A proline in a short strand near the start of the target offers a binder an unusual surface: a rigid, nonpolar ring with backbone hydrogen-bonding groups close by. The target is a DUF985 domain-containing protein from Gammaproteobacteria, possibly one domain of it, and the binder is a three-helix miniprotein of 66 residues. All structures and outcomes here are computed predictions, and real binding may differ.

Target sequence: MKHYQHWIDHLQLTPHPEGGYYRRIYESKHPIQTDNGKRHSATAIQFLLTSGDFSAWHRIKSDELWFYQQGCPLVIRSINSAGELSETYLGAEHELTACVSANTWFCSEPITAKPSDYSLVSCMVTPGFDFADFEMGKKEQLAAHYPKHTALINRLCRD

Starting binder: GDDSPEKREEAKKALFAFMHKEAGGAFSDKMLEKLFERVDAHYKRVEAGKVDQDAKVEKYIKSLSQ

The two are predicted to dock like this:
């Protein structure tokens, strides 16, 4: 497996506010009207999570499809409206695709062996991604809503 | 080292203003401080010090523009 810096350089990835590195690769030319304003009908990114890093707990107002590309397996964790935790593993020997439904709190992290390791995925958001729809998890607030998952929340938030 | 402390602080303020405008309260100031550190370190590596702090942040903001 190549060092994760190879992919950051090769794919011209930049830091994502939730964690990891990304580049937007697709924006639909067809706008749609949503309750929160106009959006592209879909957007997509390449997304890289490096060893020891994670995509912090967050939610958006759109569905997000995750497509495994290469590297180490990656786990997506989500909390449904009833407060129940789900885990989906993406990887060459696991699921190749997952969907996180709109308004669902979720995070992800790679399952790595070496410091140079990574997971590489593509993510598609529909309706297209806009920061106006984006919410980062905050440790105290999120743990107060889902106290059964306090340890996992504290580990995978960025505040 | 780095660019001047004044230019670094101006760049940090520009990132904060952009994120507060685009994402409202989604990011705390502590989160944005950590994001700025990651952005600064990333562009120092990929640009090899060839671009001043304002240009690095402007590049990053463009990568977020959606």
């Amino acid at each position: 497996m190549k060092h994760y810096q190879h992919w950051i350089d090769h794919l011209q990835l930049t830091p994502h506010p939730e964690g990891g590195y990304y580049r937007r690769i697709y924006e639909s030319k067809h706008p749609i009207q949503t309750d929160n304003g106009k959006r592209h009908s879909a957007t997509a990114i390449q997304f890289l999570l490096t060893s020891g890093d994670f995509s912090a707990w967050h939610r958006i107002k759109s569905d997000e499809l995750w497509f495994y590309q290469q590297g180490c397996p990656l786990v997506i964790r989500s909390i449904n409206s009833a407060g129940e935790l789900s885990e989906t593993y993406l990887g060459a020997e696991h699921e190749l695709t997952a969907c996180v439904s709109a308004n669902t709190w979720f995070c992800s992290e790679p399952i790595t062996a070496k410091p140079s390791d990574y997971s590489l995925v593509s993510c598609m958001v529909t309706p297209g991604f806009d920061f106006a729809d984006f919410e980062m998890g905050k440790k105290e607030q999120l743990a107060a809503h889902y106290p059964k998952h306090t340890a996992l929340i504290n580990r995978l938030c960025r505040d | 080292g780095d660019d001047s402390p004044e230019k670094r602080e101006e760049a940090k303020k520009a990132l904060f203003a952009f994120m507060h405008k685009e994402a409202g309260g989604a990011f705390s100031d502590k989160m944005l401080e950590k994001l700025f550190e990651r952005v600064d370190a990333h562009y120092k590596r990929v640009e090899a010090g060839k671009v001043d702090q304002d240009a690095k942040v402007e590049k990053y903001i463009k990568s977020l523009s959606q």

That proline is the target's P15. Binder helices 2 and 3 lie along it and the neighboring P17, while helix 1 and the loop after it meet the target's F131 and F134. Every swap is in the binder, and each candidate is compared with the template, the best design so far.

## Position 38

What does R38H do in helix 2? The modelled interface deteriorates sharply. Arginine hydrogen-bonds to the target backbone at H16 and G20 and rests against G19, whereas the histidine candidate cannot be placed reliably. Histidine probably lacks the reach and the array of donors that this glycine-rich stretch calls for.

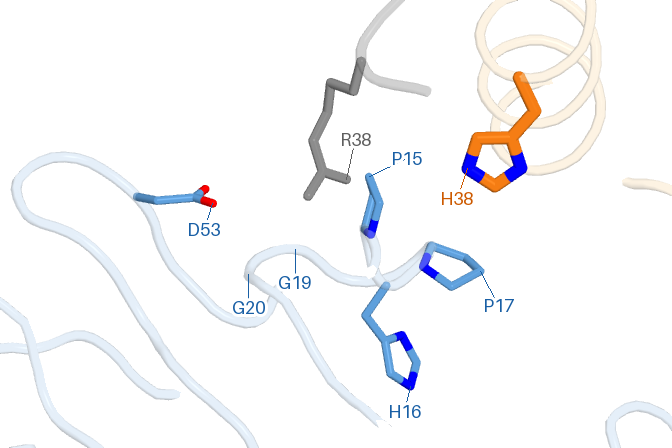
R38H laid onto the template's pose near the target's H16, G19 and G20, with the old side chain gray, the new one orange and target residues blue. In every panel, a dashed line is a polar contact in that particular model; only those that persist from model to model count as bonds in the text.

## Positions 22 and 46

How does the design fare with E22K and V46K? The modelled interface improves, and this candidate becomes the template. In helix 1, position 22 trades a backbone hydrogen bond with the target's A132 for contact with F131, whose ring may suit lysine's long hydrocarbon stem. In helix 2, V46 only grazes the target's D9, and K46 finds no lasting partner. The binder's R45 loses its hydrogen bond to Q5. Neither swap can be credited separately.

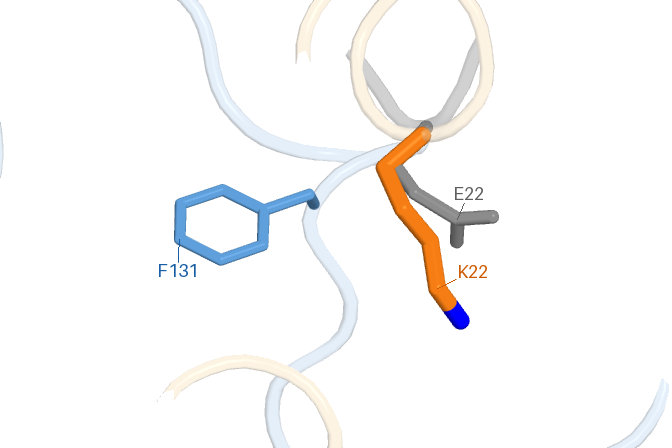
E22K beside the target's F131.

## Positions 19 and 26

What follows from adding aromatic rings with M19W and A26F? The modelled interface deteriorates. W19 in helix 1 leans on the target's P17 and F131, where methionine just brushed P17, and F26 in the loop reaches E135 as well as F134. However, the binder's G25 and K34 lose hydrogen bonds to the target's K138 and R158, and M31 leaves D159. The added bulk may unseat its neighbors.

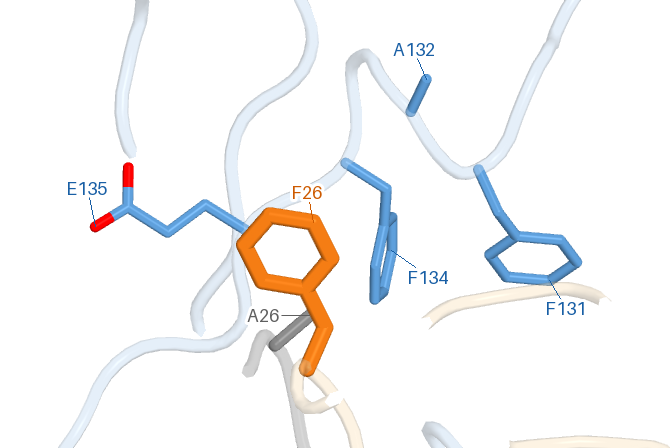
A26F with the target's F131, A132, F134 and E135.

## Positions 31 and 35

Can helix 2 take the positive charges of M31K and L35R? The modelled interface deteriorates severely, leaving no dependable binding arrangement. In the template, M31 nestles against the target's M136, R158 and D159, and L35 covers P17. Charges are probably costly on these largely nonpolar contacts, though either swap could be responsible.

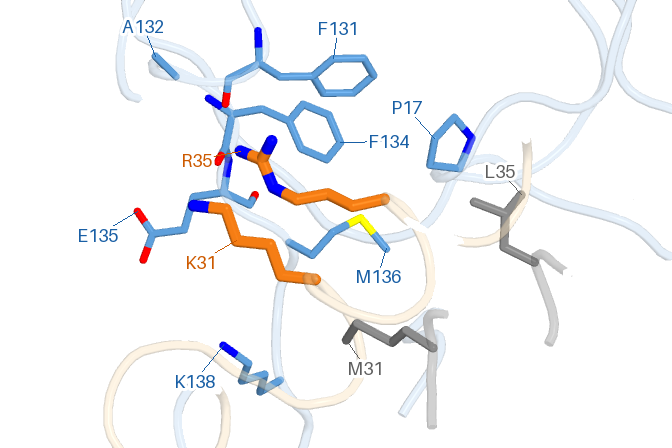
M31K and L35R laid onto the template's pose near the target's P17, F131 and M136.

## Positions 22 and 45

What comes of K22Y with R45Q? Together they make the modelled interface deteriorate. Tyrosine lies against the target's F131, as lysine does. In helix 2, Q45 hydrogen-bonds to the target's Q5 but gives up arginine's close fit against it and the salt bridge with D9. Both swaps remove a positive charge, which may matter near the target's acidic residues.

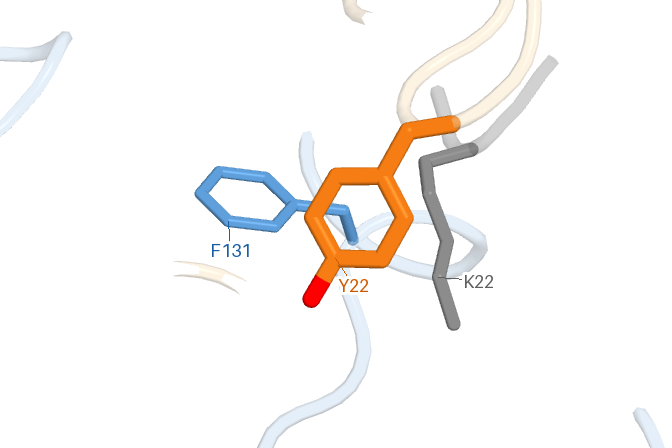
K22Y next to the target's F131.

## Positions 58 and 59

What happens when helix 3 receives E58K and K59F? The modelled interface improves, and both swaps join the template. Neither position holds a consistent contact with the target before or after, and the binder's L64 loses touch with the target's Y22. The contacts do not explain the gain.

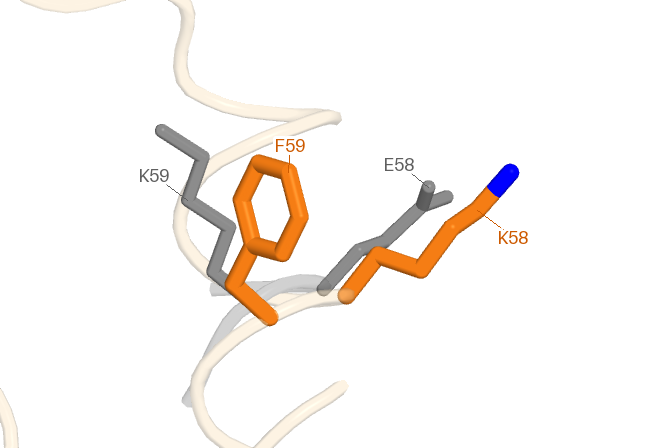
E58K and K59F, with no target residue close enough to be drawn.

## Positions 22 and 42

Where do K22E and H42Q lead? The modelled interface deteriorates by a wide margin. E22 still meets the target's F131. In helix 2, Q42 keeps histidine's hydrogen bond to the target backbone at L13 but loses the contact with P15. The binder's L35 and R38 settle against P15, while G25 and K34 lose their hydrogen bonds. The missing ring and the reversed charge may both contribute.

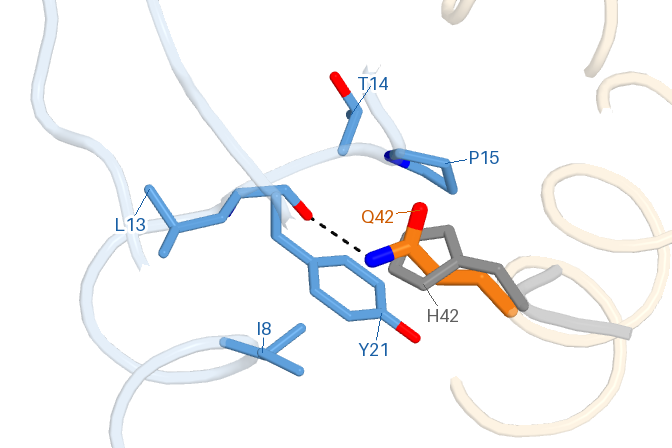
H42Q near the target's L13, T14 and P15.

## Positions 31 and 42

And if H42Q is paired with M31A? Here the modelled interface deteriorates. Q42 again holds the target's L13 without covering P15. Alanine is too short to replace methionine against M136 and D159, and only skims R158. The binder's G25 and K34 lose their hydrogen bonds, L64 leaves the target's P17, and K30 comes near the like charge of the target's K139. The cost cannot be divided between the swaps.

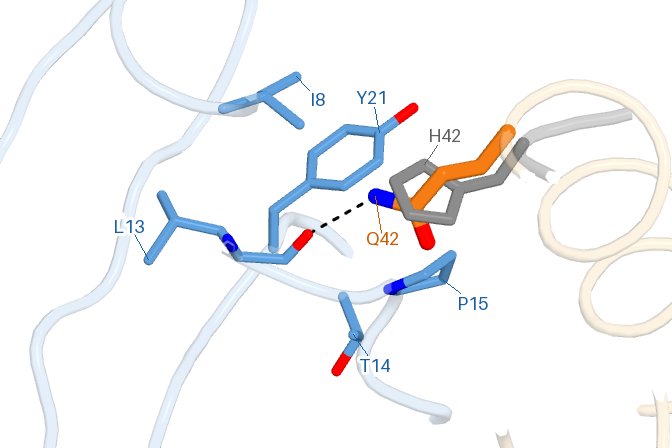
H42Q with the target's I8, L13, P15 and Y21.

## Positions 27 and 38

What is the effect of F27D and R38A? A steep deterioration of the modelled interface follows, with no trustworthy placement of the binder. From the loop, F27 sits among the target's P17, F131, F134 and M136, a greasy pocket ill suited to aspartate. Alanine cannot supply R38's hydrogen bonds to the target backbone. Since the histidine swap at 38 was enough to upset the pose, the share due to F27D is unknown.

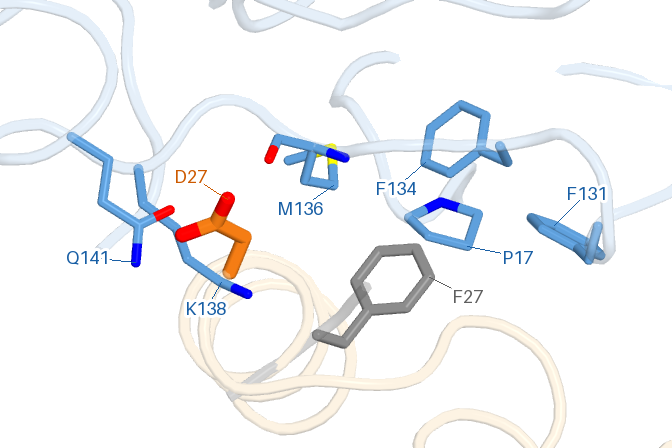
F27D laid onto the template's pose among the target's P17, F131, F134 and M136.

## Position 39

Does one extra carbon, in V39I, make a difference? It does: the modelled interface deteriorates. Valine in helix 2 sits against the target's P15, but isoleucine hardly reaches it despite being larger. Its particular branched shape may fit poorly beside the ring.

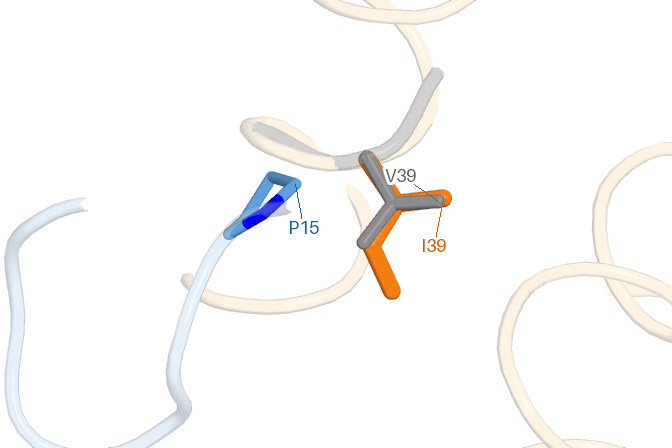
V39I beside the target's P15.

## Positions 31 and 45

How do the shorter side chains of M31V and R45A perform? With them, the modelled interface deteriorates. V31 retains the target's M136 and R158 but not D159, and A45 loses arginine's contact with Q5. Once more, the binder's G25 and K34 lose their hydrogen bonds and L64 leaves the target's P17. Length may be useful at either or both of these points on helix 2.

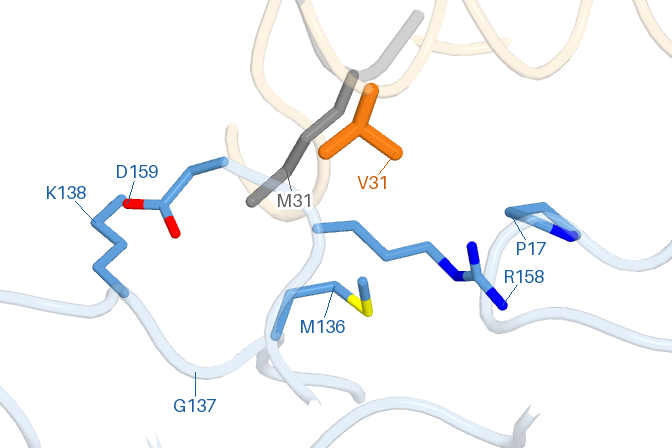
M31V facing the target's M136, R158 and D159.

## Position 60

What does Y60E bring to helix 3? The modelled interface deteriorates greatly. Tyrosine covers the target's T14 and P15 and hydrogen-bonds to the P15 backbone, while glutamate makes only glancing contact with them. New contacts elsewhere, including a backbone hydrogen bond from the binder's K22 to the target's A132, do not compensate. This spot appears to favor a broad, uncharged side chain.

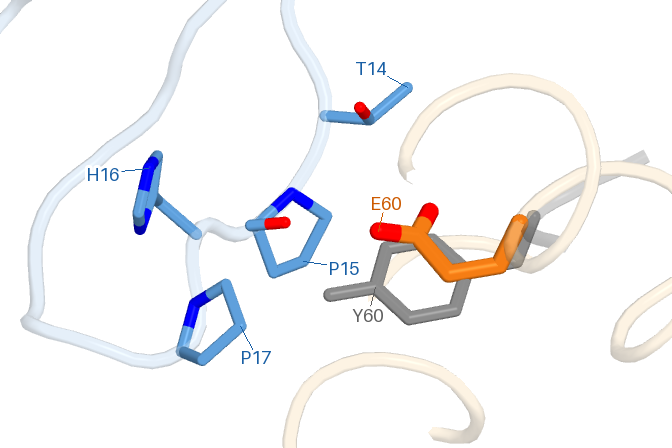
Y60E near the target's T14, P15, H16 and P17.

## Positions 35 and 42

How does the site respond to the small polar residues of L35N and H42S? Its modelled interface deteriorates. N35 still meets the target's P17, though with less nonpolar surface than leucine. S42 stays against P15 but loses the hydrogen bond to L13. The binder's R38 gains a salt bridge with the target's D53 and K34 loses its bond to R158, so a new ion pair is no guarantee of progress.

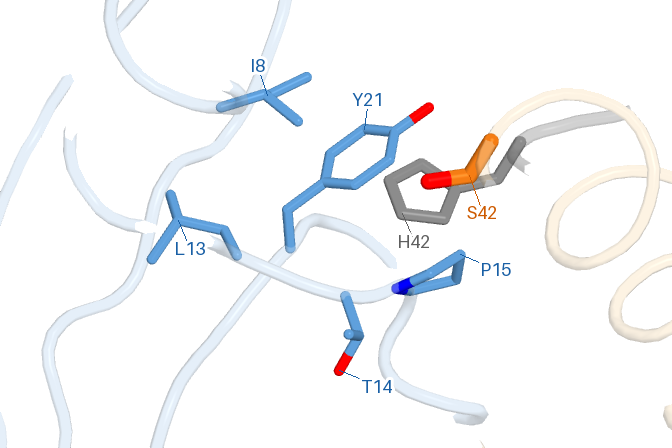
H42S near the target's L13, T14 and P15.

## Positions 38 and 63

What results from R38I and S63G? The modelled interface deteriorates heavily. I38 touches the target's P15 but has no side-chain donors for H16 and G20. In helix 3, serine hydrogen-bonds to the target's T14 and, through its backbone, to Y22, whereas glycine keeps only a faint contact with Y22. Losing arginine fits the earlier results at 38, though glycine may also loosen the helix.

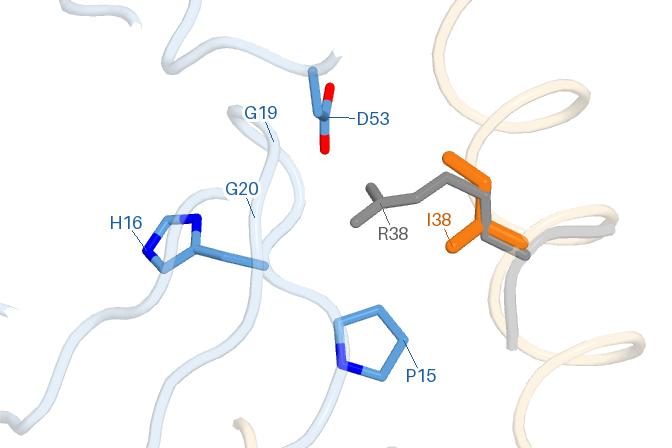
R38I with the target's P15, H16, G19 and G20.

## Position 42 with glutamine

What does H42Q do alone? The modelled interface deteriorates. The hydrogen bond to the target's L13 survives, but the contact with P15 goes, and the binder's K34, L64 and Q66 lose their hold on the target's R158, P17 and R24 respectively. Histidine's ring evidently offers more than a hydrogen bond. The larger drop when K22E accompanied this swap suggests that lysine is preferable to glutamate at 22.

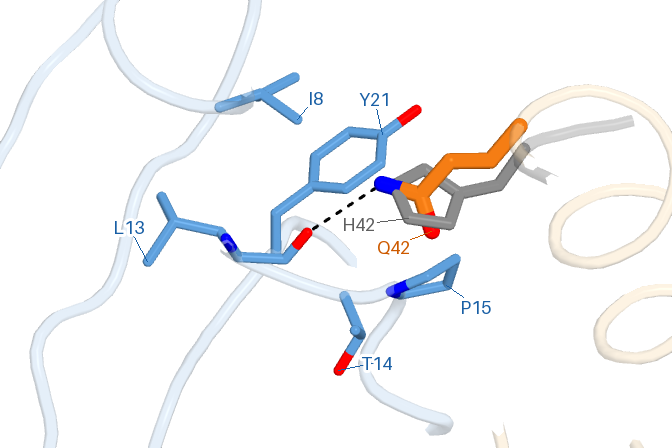
H42Q beside the target's L13, P15 and Y21.

## Position 42 with isoleucine

How does the nonpolar alternative, H42I, compare? The modelled interface deteriorates drastically. Isoleucine lies against the target's P15 and Y21 but cannot hydrogen-bond to L13, and may leave that backbone group without a partner. Glutamine keeps the bond, while serine and isoleucine keep the proline contact. Histidine probably suits the position because it provides both.

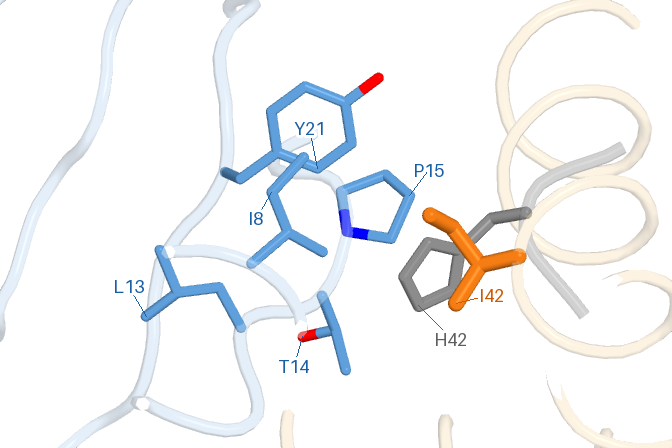
H42I among the target's L13, P15 and Y21.

## Position 39 with leucine

What about V39L? The modelled interface improves, making this the new template. Leucine keeps valine's contact with the target's P15. Around it, the binder's R38 gains P15 and H42 gains T14 and Y21, although Y60 gives up both its contact and its hydrogen bond with P15. Leucine and isoleucine are the same size, so shape is the likely difference: leucine branches farther from the backbone and is more at home in a helix.

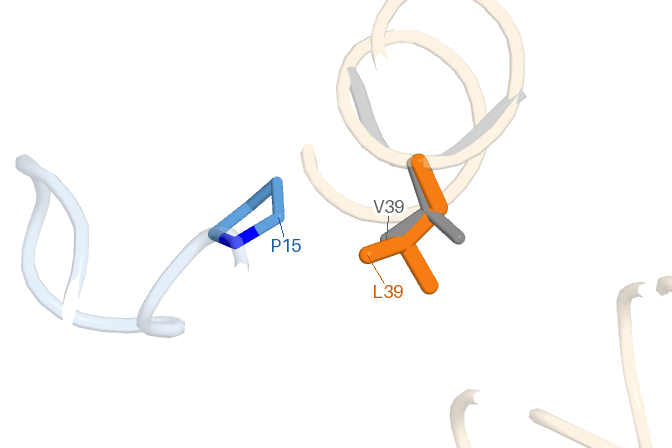
V39L against the target's P15.

## Positions 20 and 63

What changes with H20K and S63A? The modelled interface holds about steady, and the template is kept. Position 20 in helix 1 has no regular target partner with either side chain. In this template, S63 holds the target's Y22 through a backbone hydrogen bond, which alanine preserves. The serine hydroxyl therefore seems dispensable here.

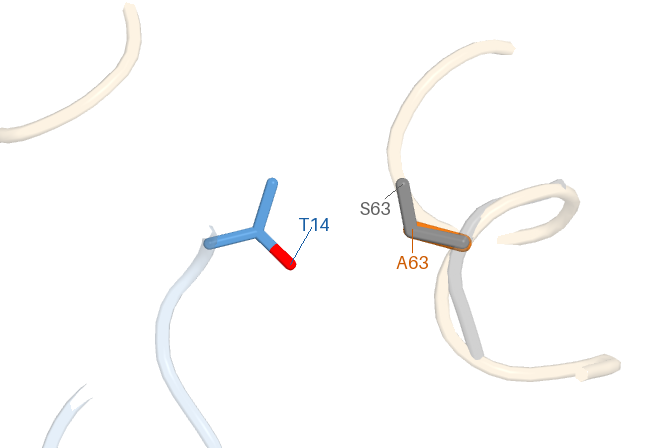
S63A near the target's T14.

## The resulting design

The best design overall is the V39L candidate, which also carries E22K, V46K, E58K and K59F. Its modelled interface is greatly improved over the start and is predicted with confidence. In this complex, the binder's F59 also rests against the target's T14.

Final binder: GDDSPEKREEAKKALFAFMHKKAGGAFSDKMLEKLFERLDAHYKRKEAGKVDQDAKVKFYIKSLSQ

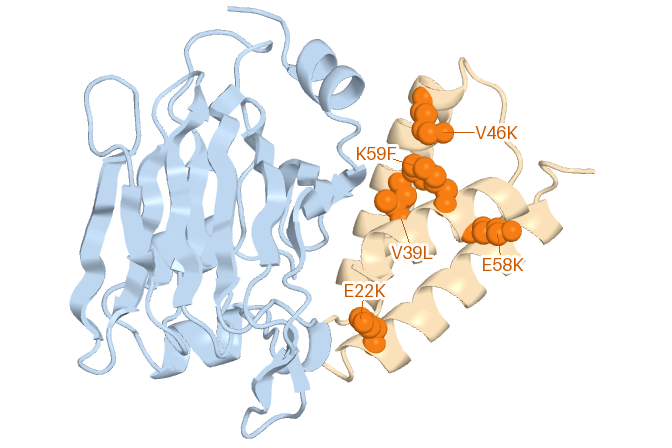
The whole final complex, with the target pale blue, the binder pale orange and the side chains that differ from the start as orange spheres.

## What this target wants

The predictions favor a binder that surrounds the target's P15 and satisfies the nearby backbone. That means arginine at binder position 38 to reach H16 and G20, histidine at 42 to bond with L13 while covering P15, and leucine at 39 in preference to valine or isoleucine. At 60, tyrosine against the target's T14 is strongly favored over glutamate.

The predictions also support nonpolar side chains along the adjoining surface: F27 in the pocket formed by the target's P17, F131, F134 and M136, L35 over P17, and the long M31 against M136 and R158. Lysine at 22 and arginine at 45 appear useful too. Evidence for these positions comes from paired swaps and is less certain. Positions 20 and 63 tolerate lysine and alanine together.

The changes to avoid, as modelled, are replacing R38 or H42, putting charges on the nonpolar contacts, shortening M31, and adding large rings at both 19 and 26.